The surface this antibody covers is mostly helical, with acidic side chains scattered among small and hydrophobic ones. It belongs to a PqqD family protein from Geodermatophilus.

The target's sequence is: MTDVLAIEPQGEHQFVVRMSRREETAESWSNLSPGILDDLGVREDDEEVLVRRTVAYLLEHQDVADFPDVVELEDVVATYADYLDVIRSATSR

The binder, an antibody Fv, starts as: VH: QVQLVQSGAEVKKPGASVKVSCKASGYTLTKNAIHWVRQAPGQGLEYMGWITLYNGGTNYAQKFQGRVTMTRDTSISTVYMEVRRLRSDDTAVYYCATPRIENDVWGQGTLVTVSS VL: DIVMTQSPSSLSASVGDRVTITCRASQNISKLLHWYQHEPGKAPKLLIYAASRLGGGVTSRFSGSGSGTDFTLTISTLQPEDFATYYCLQYYSSVLTFGGGTKVDIK

A model of the two together, with the target as the first chain:
């Protein structure tokens, strides 16, 4: 299982994410497009949760060693067919 | 380079089924979904659905619910799309595709002809 | 399913013309819209994603705009290689849908 070690907000909807799997570690920047945040109804308080879910989603599709240095939310949405379903069904209740 | 290679053309009678294969080569293996799109003669592109290679999850357009089944065989990097209870208006070229930010990868198309 | 309505369904234009194609969604889809170019005998080609972002290797003669329900593809200076059919595709819903297409013929 992959561990997200830290998510550190950088301002302007940007986050640094450190992660590990087994003995491999990686650091990635996540940029959250304001337009997509509005579409998902994600408030600033919930942006870190979205980053965590997005990183977890991407780690189902690639290993830590191959994880991109920069994750643009708009690119994830445009590229991965079930991403929005996964994010939207990940619930409030 | 990523390529999607589809199975060859088929001729079917109404009421039959057809199963089209789409084999990935190169670096497309398990990172993304395979989308299926068709184009009937003289018509526009029609979206059918997608299957994710990682876990086999599927989603079908409403028009195809109950008639279309998509499956995968990850050991040979292949997905299949089956249309059952074929009608003459199912005659079309069927495409598989996988999106890329830089450029999409599309299969060459498979002509399915349904005639009595 | 979200219905995408394109207009016009076809048009004729001369090399050098500015061409504008529109697409309307049956509900708000934000900016989650692709534009594709489809030439007979070839696979479709991604031109625009996220309503306005150019696909890889796409000439800057193509541009996209819009948000919500109304979207526009513009070809600033039509070239001989641009005659094709153009489609919008929404990906706001997990059930993606194409517009009906716009065939561009060169006079």
């Amino acid at each position: 299982m992959t561990d997200v070690l830290a998510i550190e907000p950088q301002g302007e909807h940007q986050f640094v994410v450190r992660m590990s799997r087994r003995e491999e570690t990686a650091e990635s920047w996540s940029n959250l497009s304001p337009g997509i945040l509005d579409d998902l109804g994600v408030r600033e308080d919930d942006e870190e949760v979205l980053v965590r879910r997005t990183v977890a989603y991407l780690l189902e599709h690639q290993d830590v060693a191959d994880f991109p240095d920069v994750v643009e939310l708009e690119d994830v949405v445009a590229t991965y067919a079930d991403y929005l379903d996964v994010i939207r069904s990940a619930t409030s209740r | 380079q990523v390529q999607l290679v589809q199975s060859g053309a088929e001729v079917k009678k109404p009421g039959a089924s057809v199963k089209v294969s789409c084999k990935a080569s190169g670096y497309t293996l398990t990172k993304n979904a395979i989308h299926w799109v068709r184009q009937a003669p003289g018509q526009g592109l029609e979206y059918m659905g997608w299957i994710t290679l990682y876990n086999g999850g599927t989603n079908y357009a409403q028009k195809f619910q109950g008639r279309v089944t998509m499956t995968r065989d990850t050991s040979i990097s292949t997905v299949y799309m089956e249309v059952r209870r074929l009608r003459s208006d199912d005659t079309a070229v069927y495409y598989c595709a996988t999106p890329r930010i830089e450029n999409d990868v599309w299969g060459q198309g498979t002509l399915v002809t349904v005639s009595s | 399913d979200i219905v995408m309505t394109q207009s016009p369904s076809s048009l004729s234009a001369s090399v050098g013309d500015r061409v504008t194609i529109t697409c309307r969604a049956s509900q708000n889809i934000s900016k989650l819209l692709h534009w594709y170019q489809h030439e007979p005998g070839k696979a479709p080609k991604l031109l625009i994603y996220a309503a306005s972002r150019l696909g890889g290797g796409v000439t800057s003669r193509f541009s996209g705009s819009g948000s919500g329900t109304d979207f526009t593809l513009t070809i600033s200076t039509l070239q001989p290689e641009d005659f094709a059919t153009y489609y919008c595709l929404q990906y706001y819903s997990s059930v993606l849908t194409f517009g009906g297409g716009t065939k561009v013929d060169i006079k």

All structures and outcomes here are model predictions, untested by experiment. Numbering runs sequentially along each chain. Binder residues are marked heavy or light, and the rest are the target's. The starting design has no reliable pose, so its contacts are unknown.

What happens if heavy Asn32 goes to Val and light Tyr92 to Leu, trading polar groups for hydrocarbon in CDR-H1 and CDR-L3? The modelled interaction gets weaker. The binder's position remains uncertain, leaving no contacts to explain why.

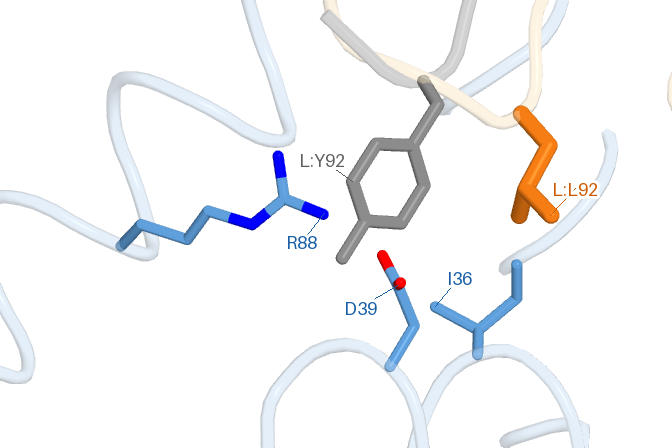
Light Tyr92 to Leu is shown near target Ile36, Asp39 and Arg88, with the old side chain gray, the new one orange and target residues blue. Here and below, any dashes link polar atoms that lie close in one sampled model; the description keeps to bonds found in a majority of the models.

How about removing hydroxyls, with light Ser30 to Ile in CDR-L1 and light Tyr49 to Phe in the framework? This weakens the modelled interaction, again without a dependable pose.

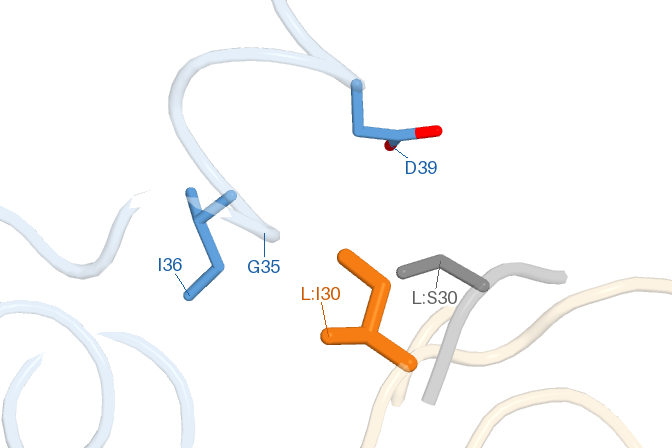
Light Ser30 to Ile is shown with target Gly35, Ile36 and Asp39.

What of heavy Ile101 to Thr, making CDR-H3 more polar, together with light Tyr49 to Leu, removing a ring? The modelled interaction is weaker, and the complex is too uncertain to suggest a cause.

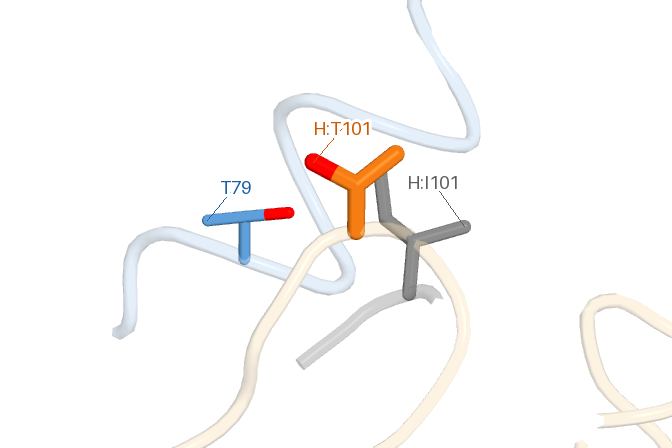
Heavy Ile101 to Thr appears beside target Thr79, with the old binder laid onto the new pose.

Suppose heavy Ile101 goes to its isomer Leu, and light Ser30 to the much larger Tyr? The modelled interaction weakens, still with no trustworthy placement. The starting sequence remains the best design so far.

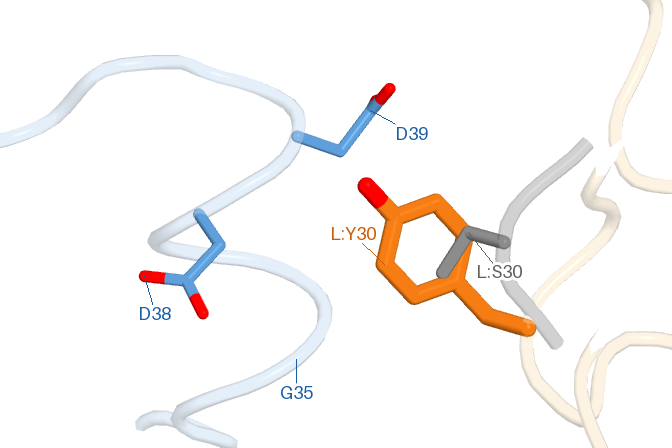
Light Ser30 to Tyr is drawn with target Gly35, Asp38 and Asp39.

What follows from heavy Lys31 to Asn in CDR-H1, heavy Ile101 to Pro, and light Leu32 to Tyr in CDR-L1? The modelled interaction gets stronger, a pose emerges, and all three replacements are carried forward. Light Tyr32 rests against the target's Ile36, Asp39, Val77 and Leu84 and hydrogen-bonds to Asp39. Heavy Asn31 grazes His61, and heavy Pro101 brushes Asp75 and Thr79. Tyrosine plausibly suits a hydrophobic patch with an acidic rim, offering a ring to one and a hydroxyl to the other, though its share of the gain is not isolated.

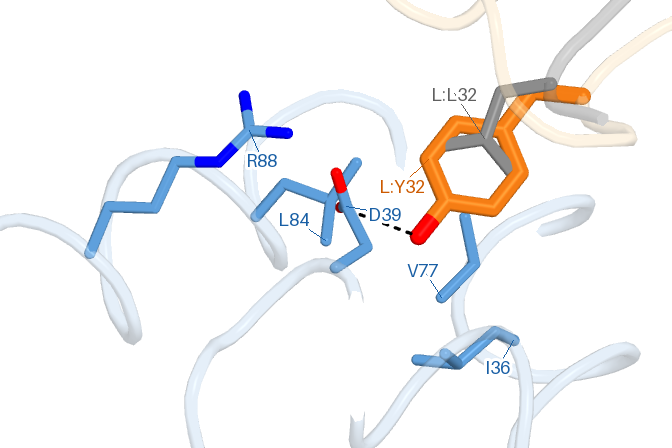
Light Leu32 to Tyr is shown among target Ile36, Asp39, Val77, Leu84 and Arg88.

In this pose, heavy Tyr54 in CDR-H2 lies against His61 and hydrogen-bonds to Asp82, while light Arg53 in CDR-L2 forms a salt bridge with Glu74. What if heavy Tyr54 goes to Ile and light Arg53 to Gly? The modelled interaction becomes much weaker, and the pose is lost. Neither new residue has a side chain that can bond to a carboxylate, a likely cost on this acidic surface.

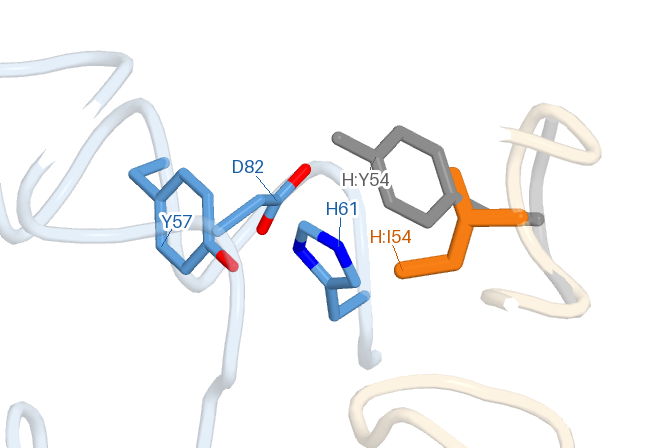
Heavy Tyr54 to Ile is shown with target Tyr57, His61 and Asp82, the variant laid onto the earlier pose.

Heavy Ala33 in CDR-H1 only skims Ala81, and light Leu96 in CDR-L3 has no lasting contact. How does the design respond to heavy Ala33 to Asp with light Leu96 to Tyr? The modelled interaction gets much stronger, and both are kept. Heavy Asp33 hydrogen-bonds to the backbone of Ala81, which light Tyr96 just reaches.

Elsewhere, heavy Arg100 now presses on Thr79, heavy Pro101 on Ala78, and light Ser30 on Asp39. Heavy Tyr54 gives up its bond to Asp82, heavy Pro99 its contact with Thr79, and light Lys31 its salt bridge with Glu74. The gain may reflect both the backbone bond and this broader resettling.

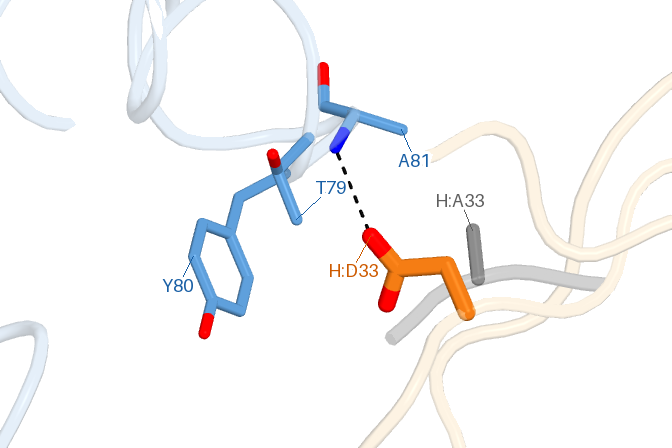
Heavy Ala33 to Asp is drawn with target Thr79, Tyr80 and Ala81.

Now take heavy Asp33 to Trp, heavy Pro101 to Asn and light Ser94 to Tyr. What comes of changing the partners of, respectively, the Ala81 backbone, Ala78 and Asp85, to which the CDR-L3 serine hydrogen-bonds? The modelled interaction is far weaker, with no reliable pose. Large rings may crowd sites where short side chains made hydrogen bonds, and asparagine lacks proline's rigidity.

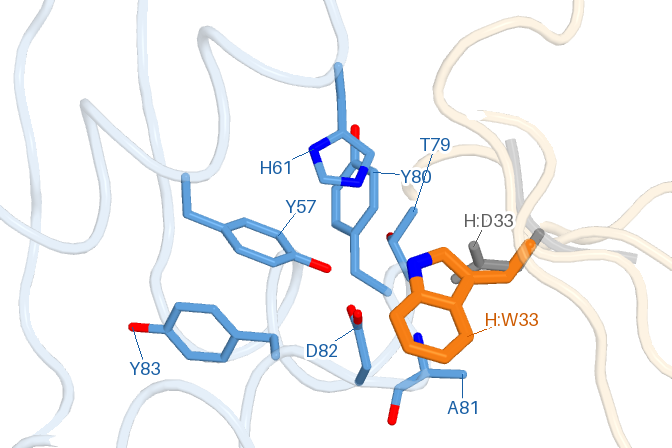
Heavy Asp33 to Trp is shown with target Tyr57, His61 and Thr79 through Tyr83, the variant laid onto the earlier pose.

Heavy Tyr54 currently leans on Glu60 and His61 and hydrogen-bonds to Glu60, while heavy Pro101 sits on Ala78. What do heavy Tyr54 to Asn and heavy Pro101 to Leu do? They greatly weaken the modelled interaction, and the placement becomes uncertain. Asparagine is polar but lacks the ring's reach, and leucine may let CDR-H3 lose a shape that proline held.

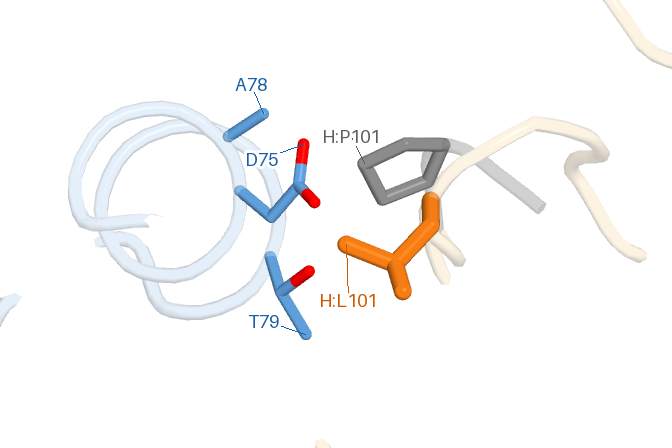
Heavy Pro101 to Leu appears with target Asp75, Ala78 and Thr79.

Heavy Trp50 in CDR-H2 covers Ala81 and Asp82, and light Ser94 bonds to Asp85. With these acids nearby, what is the effect of heavy Trp50 to Lys and light Ser94 to Asn? The modelled interaction gets much weaker, and no clear pose survives. A flexible positive charge may be a poor substitute for a broad ring, and asparagine may not match serine's bonding geometry.

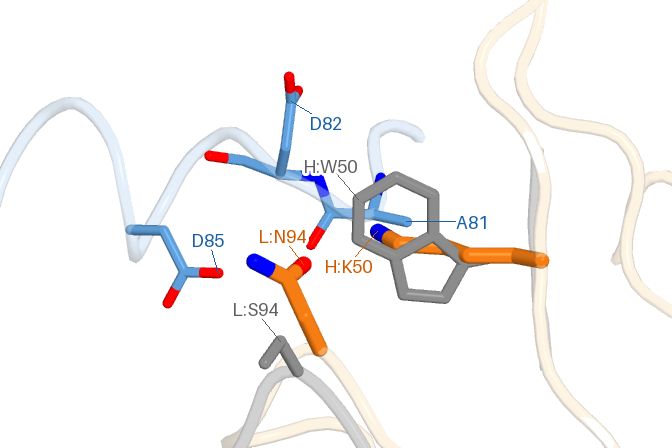
Light Ser94 to Asn and heavy Trp50 to Lys are shown with target Ala81, Asp82 and Asp85, the variant laid onto the earlier pose.

Light Tyr91 in CDR-L3 lies over Val77 and Ala78, and heavy Tyr54 over Glu60 and His61. What results from light Tyr91 to Asp and heavy Tyr54 to Thr? The modelled interaction weakens sharply, and the pose disappears. Both rings are gone, and a carboxylate would probably be costly to bury against valine and alanine.

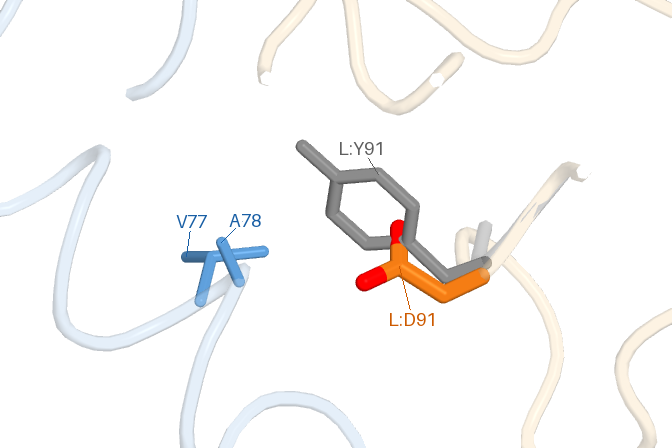
Light Tyr91 to Asp is shown with target Val77 and Ala78, the variant laid onto the earlier pose.

Light Lys31 in CDR-L1 now has no consistent partner, while light Tyr49 touches and hydrogen-bonds to Asp75. Where do light Lys31 to His and light Tyr49 to Trp lead? The modelled interaction strengthens, and both join the best design so far. Light His31 fits against Gly35, Ile36 and Glu74, hydrogen-bonding to the glutamate. Light Trp49 spans Glu74, Asp75 and Ala78. Wider coverage by these rings seems to outweigh the lost bond to Asp75.

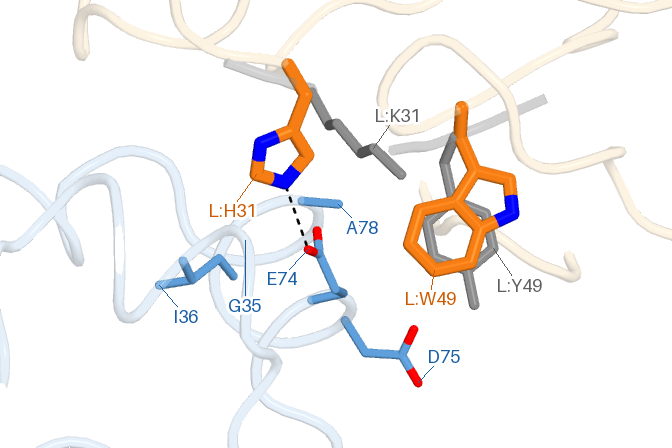
Light Tyr49 to Trp and light Lys31 to His are drawn with target Gly35, Ile36, Glu74, Asp75 and Ala78.

What about light Tyr32 to Leu, at the patch of Ile36, Asp39, Val77 and Leu84, with light Trp49 to Phe, over Glu74, Asp75 and Ala78? The modelled interaction gets weaker. Light Leu32 retains only Ile36 and Val77, and light Phe49 makes no steady contact. Light Arg53 also loses Glu74, and heavy Arg100 leaves Thr79. The smaller side chains apparently cannot span the same surface.

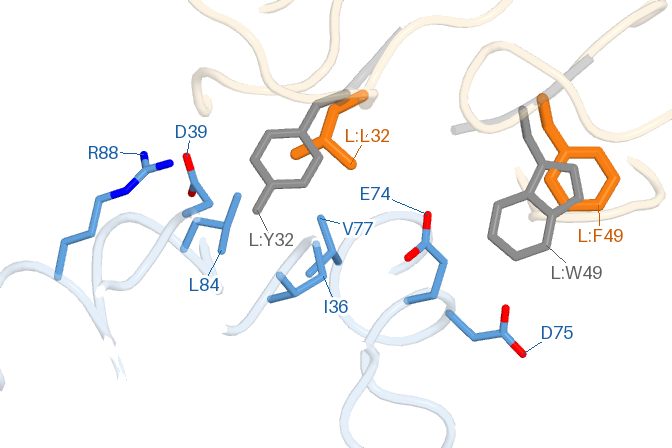
Light Tyr32 to Leu and light Trp49 to Phe appear with target Ile36, Asp39, Glu74, Asp75, Val77, Leu84 and Arg88.

Light His31 meets Gly35, Ile36 and Glu74, and light Tyr91 meets Val77 and Ala78. How do light His31 to Lys and light Tyr91 to Val fare? A weaker modelled interaction results. Light Lys31 forms a salt bridge with Glu74 but lacks histidine's packing, and light Val91 falls out of contact. Heavy Tyr54 and heavy Asn55 gain bonds to Asp63 and the Glu60 backbone, while heavy Arg100 loses Thr79, light Ser30 loses Asp39 and light Trp49 loses Glu74. The new polar contacts seem not to repay the lost packing.

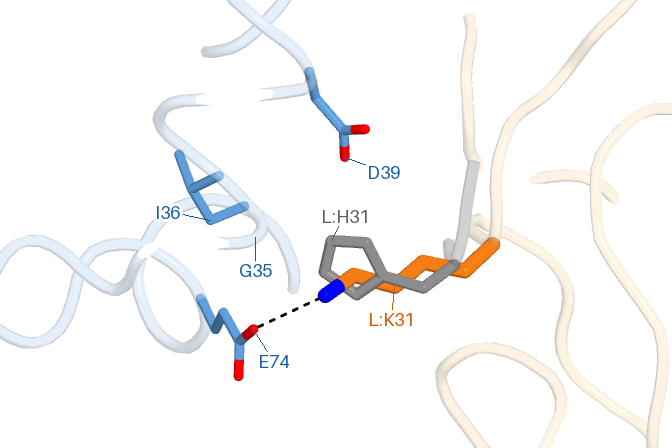
Light His31 to Lys is shown with target Gly35, Ile36, Asp39 and Glu74.

Heavy His35 in CDR-H1 grazes Ala81, light Tyr96 now rests on it, and light Tyr32 fills its patch beside Asp39. What happens with heavy His35 to Ser, light Tyr96 to Ile and light Tyr32 to Met? The modelled interaction weakens. Light Ile96 still covers Ala81, but heavy Ser35 does not reach it, and light Met32 loses Ile36 and the hydrogen bond to Asp39. Heavy Asp33 also loses its backbone bond, and light Ser30 its contact. These losses probably outweigh the contacts CDR-H2 gains around Glu60, His61 and Asp63.

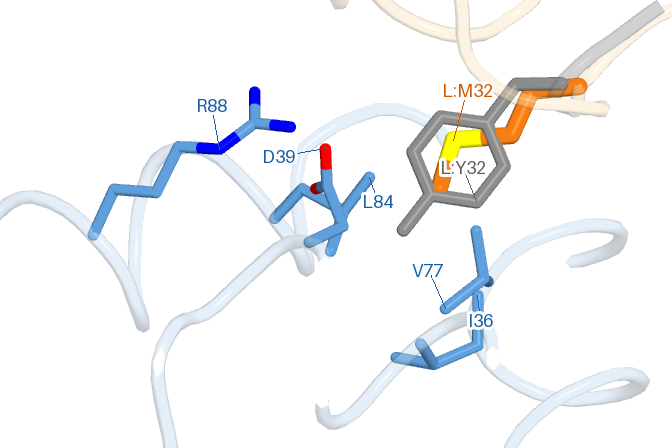
Light Tyr32 to Met is drawn with target Ile36, Asp39, Val77, Leu84 and Arg88.

Consider light His31 to Trp, a larger ring beside Gly35, Ile36 and Glu74, with light Tyr91 to Ile over Val77 and Ala78. Which way does the prediction move? The modelled interaction gets weaker. Light Trp31 keeps Ile36 and Glu74 but loses Gly35 and the hydrogen bond, while light Ile91 only brushes Val77, Ala78 and Leu84. Heavy Asp33 gains Tyr80 and light Ser30 swaps packing on Asp39 for a hydrogen bond, but light Tyr32 slips off Ile36 and heavy Arg100 off Thr79. Shape likely matters here beyond hydrophobic bulk.

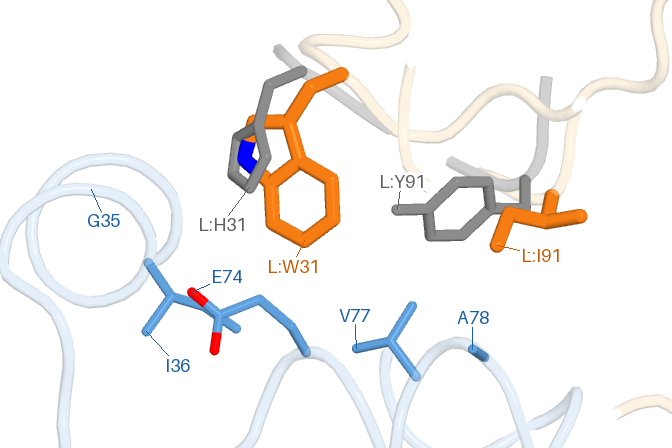
Light His31 to Trp and light Tyr91 to Ile are shown with target Gly35, Ile36, Glu74, Val77 and Ala78.

What if the rings over the Ile36 patch and the Glu74 helix become amides, through light Tyr32 to Asn and light Trp49 to Gln? The modelled interaction gets much weaker. Light Asn32 scarcely reaches Ile36, Val77 and Leu84, and light Gln49 has no stable partner. Light Arg53 gains a salt bridge with Asp75 but stops packing on Glu74, and heavy Arg100 and Pro101 lose Thr79 and Ala78. Polarity without the rings' surface appears insufficient.

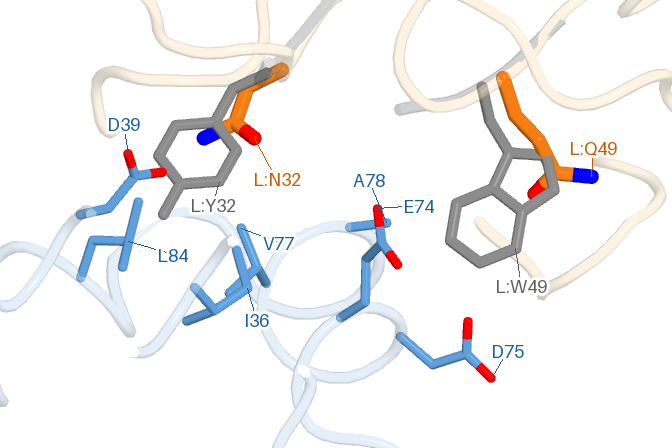
Light Tyr32 to Asn and light Trp49 to Gln appear with target Ile36, Asp39, Glu74, Asp75, Val77, Ala78 and Leu84.

The best design overall carries heavy Asn31, Asp33 and Pro101 with light His31, Tyr32, Trp49 and Tyr96. Its modelled interaction is much stronger than the start's, though confidence in the interface is only moderate.

Its sequence is: VH: QVQLVQSGAEVKKPGASVKVSCKASGYTLTNNDIHWVRQAPGQGLEYMGWITLYNGGTNYAQKFQGRVTMTRDTSISTVYMEVRRLRSDDTAVYYCATPRPENDVWGQGTLVTVSS VL: DIVMTQSPSSLSASVGDRVTITCRASQNISHYLHWYQHEPGKAPKLLIWAASRLGGGVTSRFSGSGSGTDFTLTISTLQPEDFATYYCLQYYSSVYTFGGGTKVDIK

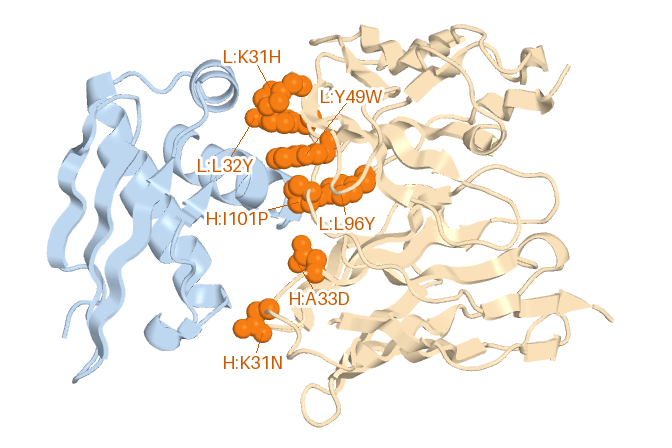
The final complex shows the target in pale blue, the binder in pale orange, and side chains that differ from the start as orange spheres.

The predictions favor rings that spread across this target, often with a polar group for a neighboring acid. On the light chain, that means Tyr32 at the Ile36 and Asp39 patch, His31 and Trp49 around Glu74, Tyr91 over Val77 and Ala78, and Tyr92 against Arg88. On the heavy chain, Trp50 covers Ala81 and Asp82, and Tyr54 covers His61 while bonding to the Glu60 backbone. Light Tyr96 also rests on Ala81, though isoleucine makes that contact too.

Short polar side chains are favored for close hydrogen bonds: heavy Asn31 to the His61 backbone, heavy Asp33 to the Ala81 backbone, and light Ser94 to Asp85. Compact heavy Pro101 suits Asp75 and Ala78, with heavy Arg100 on Thr79, and light Arg53 supplies a positive charge for Glu74.

The predictions argue against shrinking the main contact rings, enlarging heavy Asp33 or light Ser94, putting a charge over Val77 and Ala78, or trading packing for lysine merely because the target is acidic. Since replacements always came in groups, each preference is an inference from their combined effects.